# Reshaping a nanobody against ubiquitin carboxyl-hydrolase

Our target is ubiquitin carboxyl-hydrolase, possibly a single domain of it: MSDTKRKTGRPSKYSDEMAENICEKIANGRSLRSICAEDGMPTTSTVCKWLIENKEFSEQYARARDKQADYFAEEIIEIADSAEAESAAVAKAKLQIDARKWAASKIAPKKYGDKVEQQITGNLAIQADVKLSDLFLSDEE

Our starting nanobody, numbered sequentially along the chain, is: QLQLVESGGGLVQAGGSMRLSCAASRNIIDYIMGWHRQAPGKQRELVAKIFMGATELADSVKGRFTISRDNTKNTVYLQMNSLKVEDTAVYYCAARDVNTGEDYWGQGTQVTVSS

Modelled complex:
């Protein structure tokens, strides 16, 4: 991105407070682009640079993205429930729902991706000796 | 799970150039991609990172190496110019998923710079 857009007064110095602010907005469903478009926020280029330079921030950001996937998943229900009963409104709601389903599945694939592997094991009867306590203590799941 | 496969390594004379490629098994747009290297008996060190349009290069390679990516091919490149004997190492492609924080590593490709 060029730096010729609204750059006056934009922070370029990393701080814990700015990191927390950005990550909170991410967790509440905001895109990085929309956050960085606000006055007083760093540019997206600056945030991307912080992500590669600061391991603690990249970990905080990952936690925020996980919460963002949850936010999208919850928002799908509200979009479906609030859609008006006319074909144009339903079509728009479906577009919005499909976009959020895709985003959640990309961000948190273990939670929202296609999960056929969970039922894998058409396991064998031969494992009948597995105790519940062993399963609870095992990390083989 | 992301798989990374490096290619392009080999033998090159000092002063020469070489380009490494790292092919990913899926889309890399949400990954911080990078290159590390490890010479025999030394600790692995960062060479370069790229995420979106942001890049970072180790001081020892600035002005000589360039990192780039092609999202349509899920591939990251390390262009190495003005190679020195000190650049001899196994070069590893690395990725960090910005969404999960997990790290992934390739198996490495040998780069040998002869005097």
């Amino acid at each position: 991105m060029s730096d010729t857009k609204r750059k006056t007064g934009r922070p370029s110095k990393y701080s814990d407070e700015m990191a927390e602010n950005i990550c909170e907005k991410i967790a509440n469903g905001r895109s990085l682009r929309s956050i960085c478009a606000e006055d007083g926020m760093p540019t997206t280029s600056t945030v991307c640079k912080w992500l590669i330079e600061n391991k603690e921030f990249s970990e905080q950001y990952a936690r925020a993205r996980d919460k963002q996937a949850d936010y999208f998943a919850e928002e799908i229900i509200e979009i479906a429930d609030s859609a008006e009963a006319e074909s144009a409104a339903v079509a728009k709601a479906k577009l919005q729902i499909d976009a959020r389903k895709w985003a959640a599945s990309k961000i948190a694939p273990k939670k929202y991706g296609d999960k056929v592997e969970q039922q894998i094991t058409g396991n064998l009867a031969i494992q009948a000796d597995v105790k519940l306590s062993d399963l609870f203590l095992s990390d083989e799941e | 799970q992301l798989q990374l496969v490096e290619s392009g390594g080999g033998l090159v004379q000092a002063g020469g150039s070489m380009r490494l490629s790292c092919a990913a098994s899926r889309n890399i747009i949400d990954y911080i991609m990078g290159w590390h290297r490890q010479a025999p008996g030394k600790q692995r060190e960062l060479v370069a990172k790229i995420f979106m349009g942001a890049t970072e290069l180790a001081d020892s390679v600035k002005g000589r190496f360039t990192i780039s990516r092609d999202n349509t091919k899920n591939t990251v490149y390390l262009q190495m110019n003005s190679l020195k004997v000190e650049d001899t190492a196994v070069y590893y492609c690395a990725a960090r998923d910005v969404n999960t924080g997990e790290d992934y590593w390739g198996q490495g490709t040998q780069v040998t710079v002869s005097s």

Every structure and binding outcome here is a computational prediction, and none comes from an assay.

## 1. I50Y

Let's begin in the binder's CDR2, where I50 only grazes target I52, and replace it with tyrosine. The calculation has no real preference, so the starting design remains our best so far, the incumbent.

The tyrosine finds no lasting partner, while the pose shifts and binder W105 meets target L132. Position 50 seems to contribute little directly.

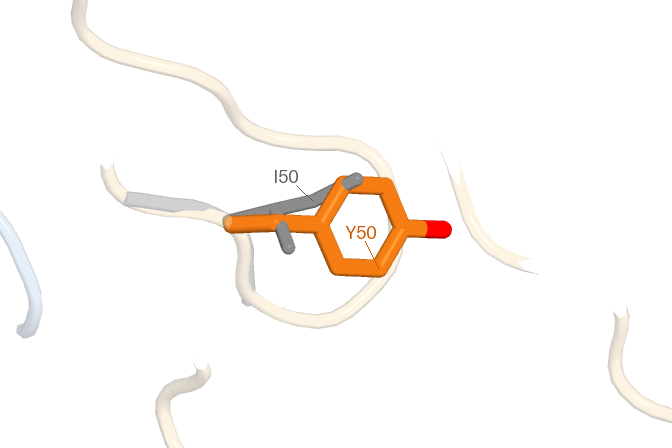
Here is I50Y, old side chain gray and new one orange, with no target residue near enough to appear in blue. Only one of the repeated predictions is pictured each time, with dashes for its possible hydrogen bonds; some don't hold up in repeat predictions, and the text doesn't count them.

## 2. F51M

Next door, binder F51 rests against target C48, L51 and I52, and we make it methionine. This variant is predicted to bind more weakly.

Methionine reaches the same residues, though from a shifted pose. Both side chains are hydrophobic, so the likely difference is shape: a flat, rigid ring may cover this helical patch better than a flexible chain.

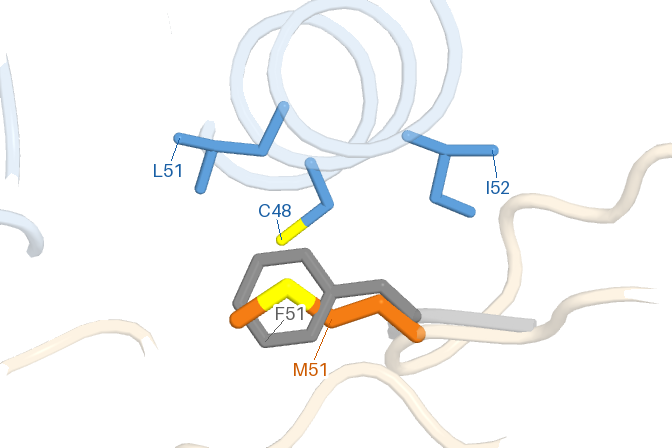
F51M is shown with target C48, L51 and I52.

## 3. I32E

In CDR1, binder I32 leans on target L51 and I52. What happens with glutamate there? The calculation strongly disfavors it.

No reliable pose emerges, so we have no new contacts to read. Presumably it is costly to strip water from a carboxylate and press it against hydrocarbon side chains.

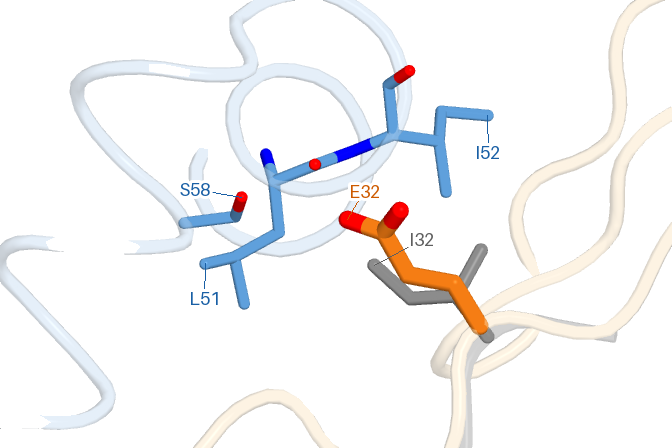
I32E appears with target L51, I52 and S58.

## 4. N99D

Over in CDR3, binder N99 hydrogen-bonds to target R65, and the replacement is aspartate. By the score, this variant is far inferior.

You might expect a salt bridge with the arginine, yet the binder cannot be placed with confidence. Since the two side chains are nearly the same size, the site may need the neutral amide, which can donate hydrogen bonds as well as accept them.

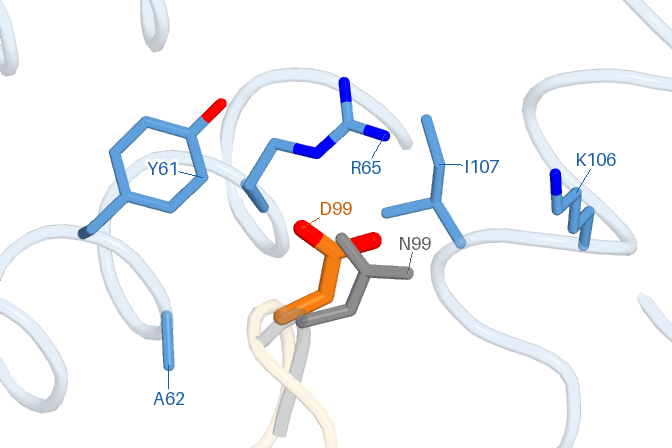
Around N99D we see target Y61, A62, R65, K106 and I107.

## 5. F51L and N99L

Now two binder residues become leucine: F51, which covers target C48, L51 and I52, and N99, the partner of target R65. Predicted binding is much weaker.

The complex has no convincing arrangement. We have removed both an aromatic ring and a hydrogen-bonding group, and either loss could be responsible.

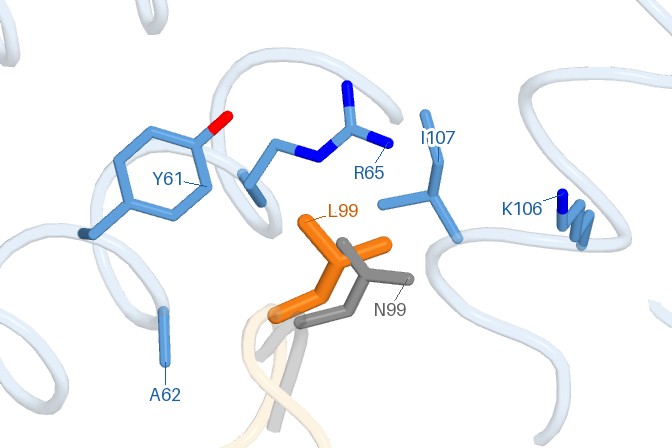
N99L is shown with target Y61, A62, R65, K106 and I107.

## 6. V98F and G101M

Binder V98 sits against target Y61, and binder G101 just brushes target A62. They become phenylalanine and methionine, respectively. The pair is heavily disfavored by the calculation.

We get no trustworthy pose. The added bulk may crowd CDR3 against the target helix, but we cannot say which replacement matters more.

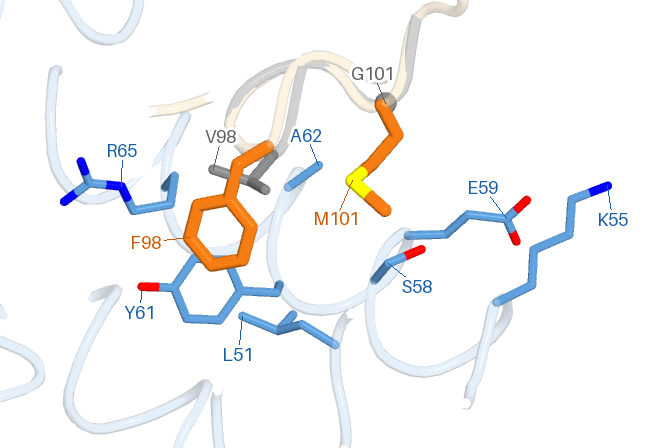
V98F and G101M appear with target residues including S58, Y61 and A62.

## 7. E56L

Back in CDR2, binder E56 lightly touches target I52 and E53, and we change it to leucine. This variant is predicted to bind more tightly, and it becomes the incumbent.

The pose shifts, and binder L56 settles against target I52. The likely benefit is twofold: a nonpolar contact forms, and a negative charge leaves the neighborhood of the target's acidic E53. We carry E56L forward.

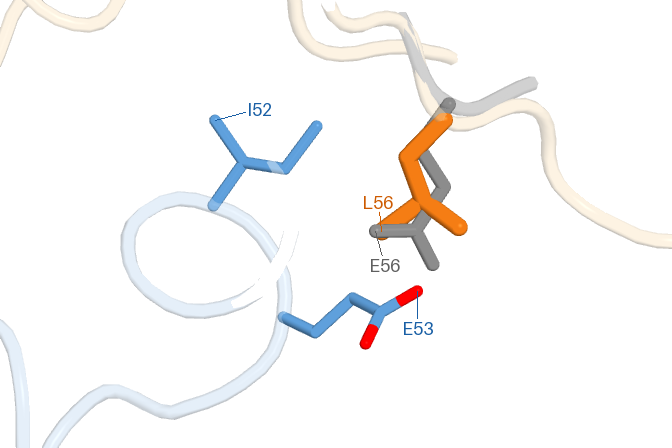
E56L is shown beside target I52 and E53.

## 8. V98K

In this incumbent, binder V98 only skims target S58, Y61, A62 and R65. Suppose we put lysine there. The result is far inferior by the score.

No dependable pose is found. Even a lightly contacting position can be constrained, perhaps here because a long, positive side chain fits poorly near target R65.

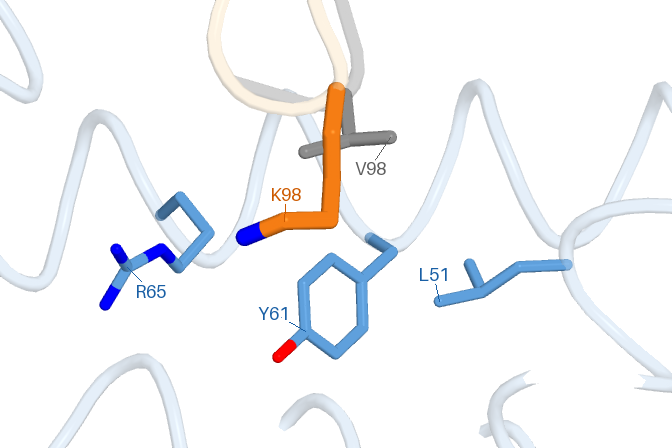
V98K appears with target L51, Y61 and R65.

## 9. K49F and N99K

Binder K49 lies along target I52 and hydrogen-bonds to its backbone. Binder N99 bonds to target R65 and now also presses against that arginine and target I107. With K49F and N99K together, the nanobody is predicted to bind far more weakly.

Its placement is uncertain. Phenylalanine cannot make the lysine's hydrogen bond, and the new lysine may repel target R65, though this variant cannot separate those effects.

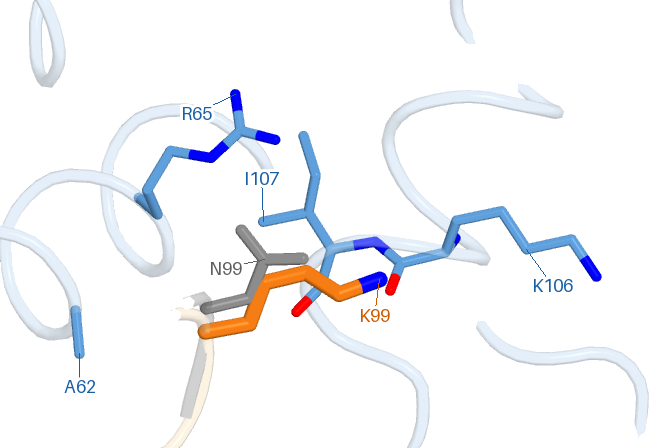
Around N99K are target A62, R65, K106 and I107.

## 10. F51V

We return to binder F51, still covering target C48, L51 and I52, and try valine. The calculation disfavors this by a wide margin.

There is no credible pose to inspect. Valine is probably too short to span the patch. Together with the methionine and leucine variants, this suggests that hydrophobicity alone is not enough here.

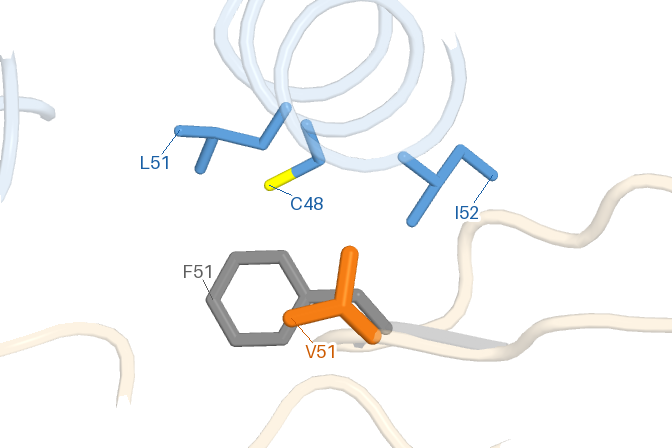
F51V is shown with target C48, L51 and I52.

## 11. N99I

Here isoleucine replaces binder N99, which hydrogen-bonds to target R65 and nestles against target R65 and I107. By the score, it is much inferior to the incumbent.

In a shifted pose, isoleucine still contacts both residues, but the hydrogen bond is gone. The amide's polar interaction appears to supply something that packing cannot.

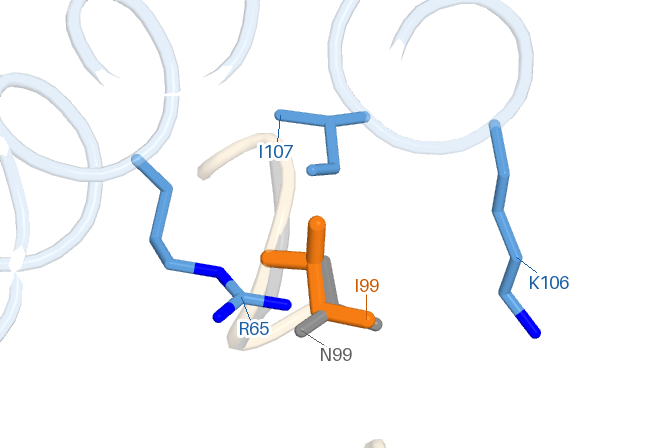
N99I appears with target R65, K106 and I107.

## 12. I32T and R96K

Binder I32 contacts target L51 and I52. Binder R96 hydrogen-bonds to target S58 and lies against target K55, despite their like charges. We introduce I32T and R96K, and predicted binding weakens sharply.

The threonine hardly reaches target I52, and the lysine holds no steady contact. Both shorter side chains give up interactions, so the cost may be shared.

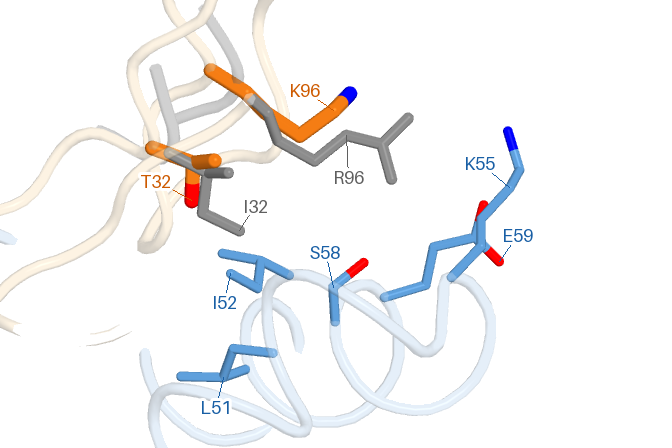
I32T and R96K are shown with target L51, I52, K55, S58 and E59.

## 13. K49D

What about reversing a charge? Aspartate replaces binder K49, which rests on target I52 and bonds to its backbone. The score is essentially level, and we keep the incumbent.

Aspartate makes only glancing contact with target I52, and the hydrogen bond disappears. Apparently that bond is dispensable, a reminder that a contact in a model need not contribute much.

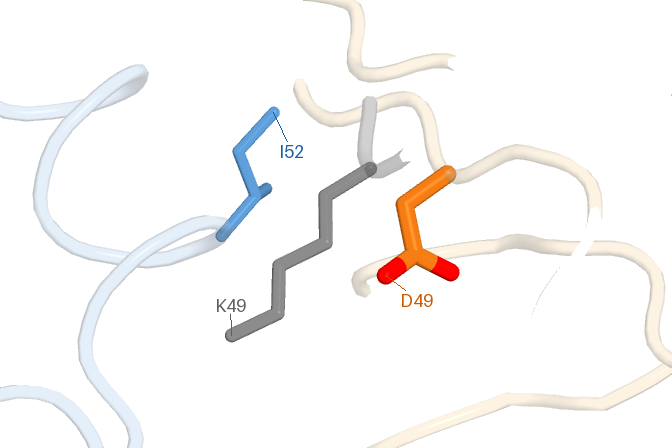
K49D appears beside target I52.

## 14. N99G and G101P

This variant puts glycine at binder N99, which engages target R65 and I107, and proline at binder G101, which scarcely meets target A62. It is strongly disfavored by the calculation.

The model cannot settle on a pose. Losing the amide may be enough, but glycine also loosens a backbone while proline restricts it, so the loop's shape could suffer too.

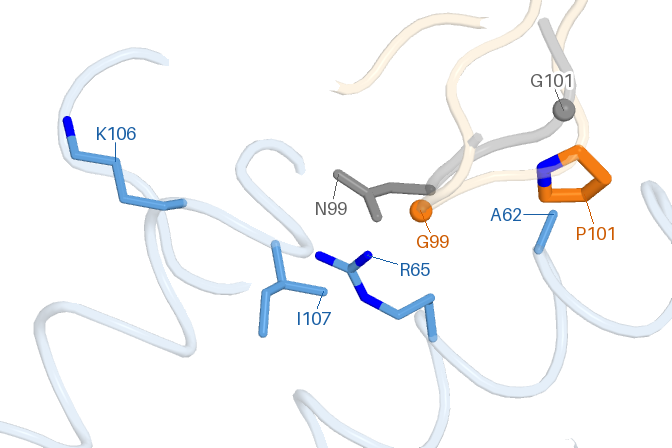
N99G and G101P are shown with target A62, R65, K106 and I107.

## 15. G53D and T55R

In CDR2, binder G53 has no steady partner, and binder T55 grazes target I52. They become aspartate and arginine, respectively. The pair is superior by the score and joins E56L in the new incumbent.

The aspartate still has no lasting contact, and the arginine only grazes target I52, so their own contacts don't explain the gain. Between them, however, binder A54 now lies against target I52. The effect may be indirect, through loop shape, and neither replacement can take sole credit.

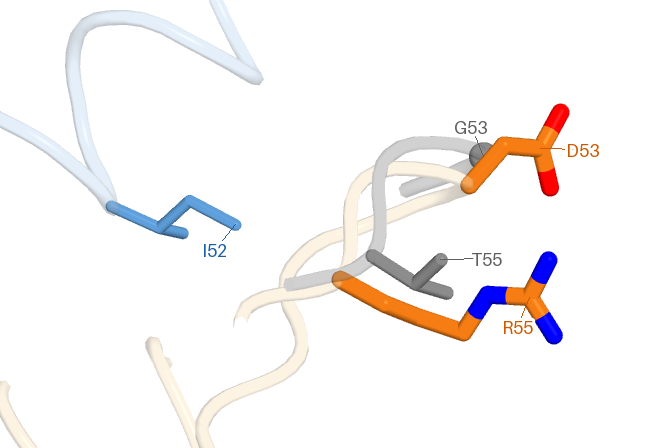
G53D and T55R appear with target I52.

## 16. L56F

Binder L56 sits against target I52, and we enlarge it to phenylalanine. This variant is predicted to bind much more weakly.

The ring makes only faint contact with target I52, and binder A54 loses its hold on that residue. Binder V98 and N99 gain packing against target Y61 and R65, respectively, without making up the difference. Leucine's size and shape probably suit this spot better.

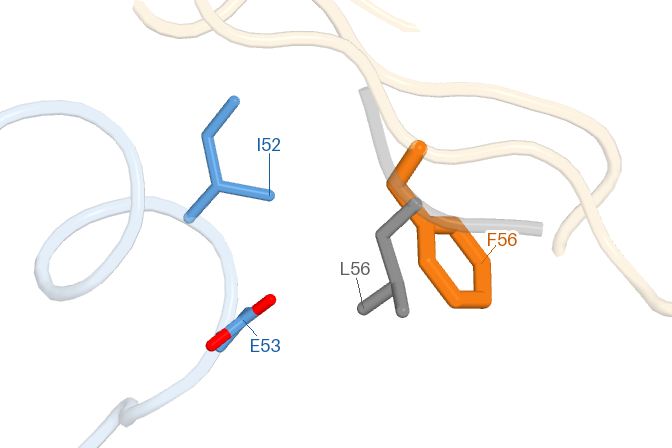
L56F is shown beside target I52 and E53.

## 17. G101R

Binder G101 has only a passing contact with target A62, and here it becomes arginine. The calculation favors the replacement, and we keep it.

The arginine hydrogen-bonds to target S58, lies across target E59 and A62, and forms a salt bridge with that glutamate. As the pose shifts, binder I32 leaves target L51, and binder R96 parts from target K55, losing both packing and a like-charge encounter. The likely advantage is a long side chain whose charge complements this helix.

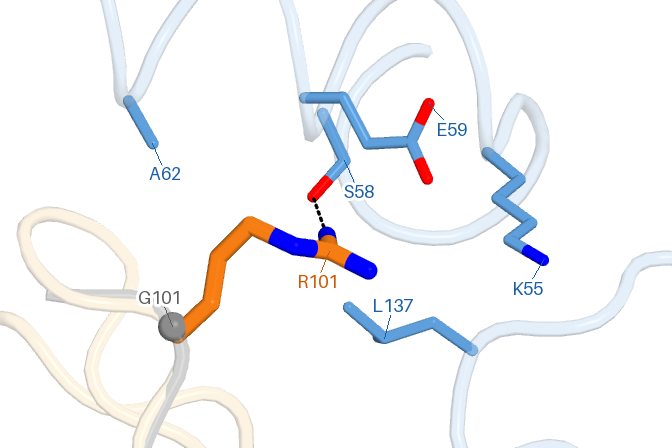
G101R appears with target K55, S58, E59, A62 and L137.

## What this target wants from a binder

Our best design carries G53D, T55R, E56L and G101R. It has a confidently modelled interface and is predicted to bind far more tightly than the start.

Its sequence is: QLQLVESGGGLVQAGGSMRLSCAASRNIIDYIMGWHRQAPGKQRELVAKIFMDARLLADSVKGRFTISRDNTKNTVYLQMNSLKVEDTAVYYCAARDVNTREDYWGQGTQVTVSS

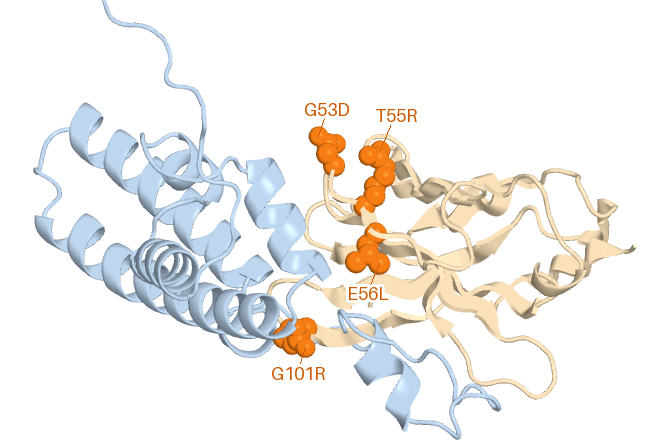
The whole final complex shows the target in pale blue, the binder in pale orange and the changed side chains as orange spheres.

First, the predictions favor nonpolar cover for the target's C48, L51 and I52. That means an aromatic ring at binder position 51 and isoleucine at 32, with binder M52 and A54 alongside. At binder position 56, leucine is preferred to glutamate or phenylalanine, although it is not among the final pose's main contacts. Binder K49 bonds to the backbone here, but appears replaceable.

Second, they favor specific polar partners nearby: a neutral asparagine at binder position 99 for target R65 and I107, and arginine at 101 for target S58, E59 and A62. The final model also has salt bridges from binder D30 to target R65 and from binder E102 to target K110, with binder T100 against target P109, though no variant tests those positions.

As for what to avoid in the binder, the predictions argue against an acid at 32, lysine at 98, giving up the ring at 51, and trading away the amide at 99, even for a charge that looks complementary.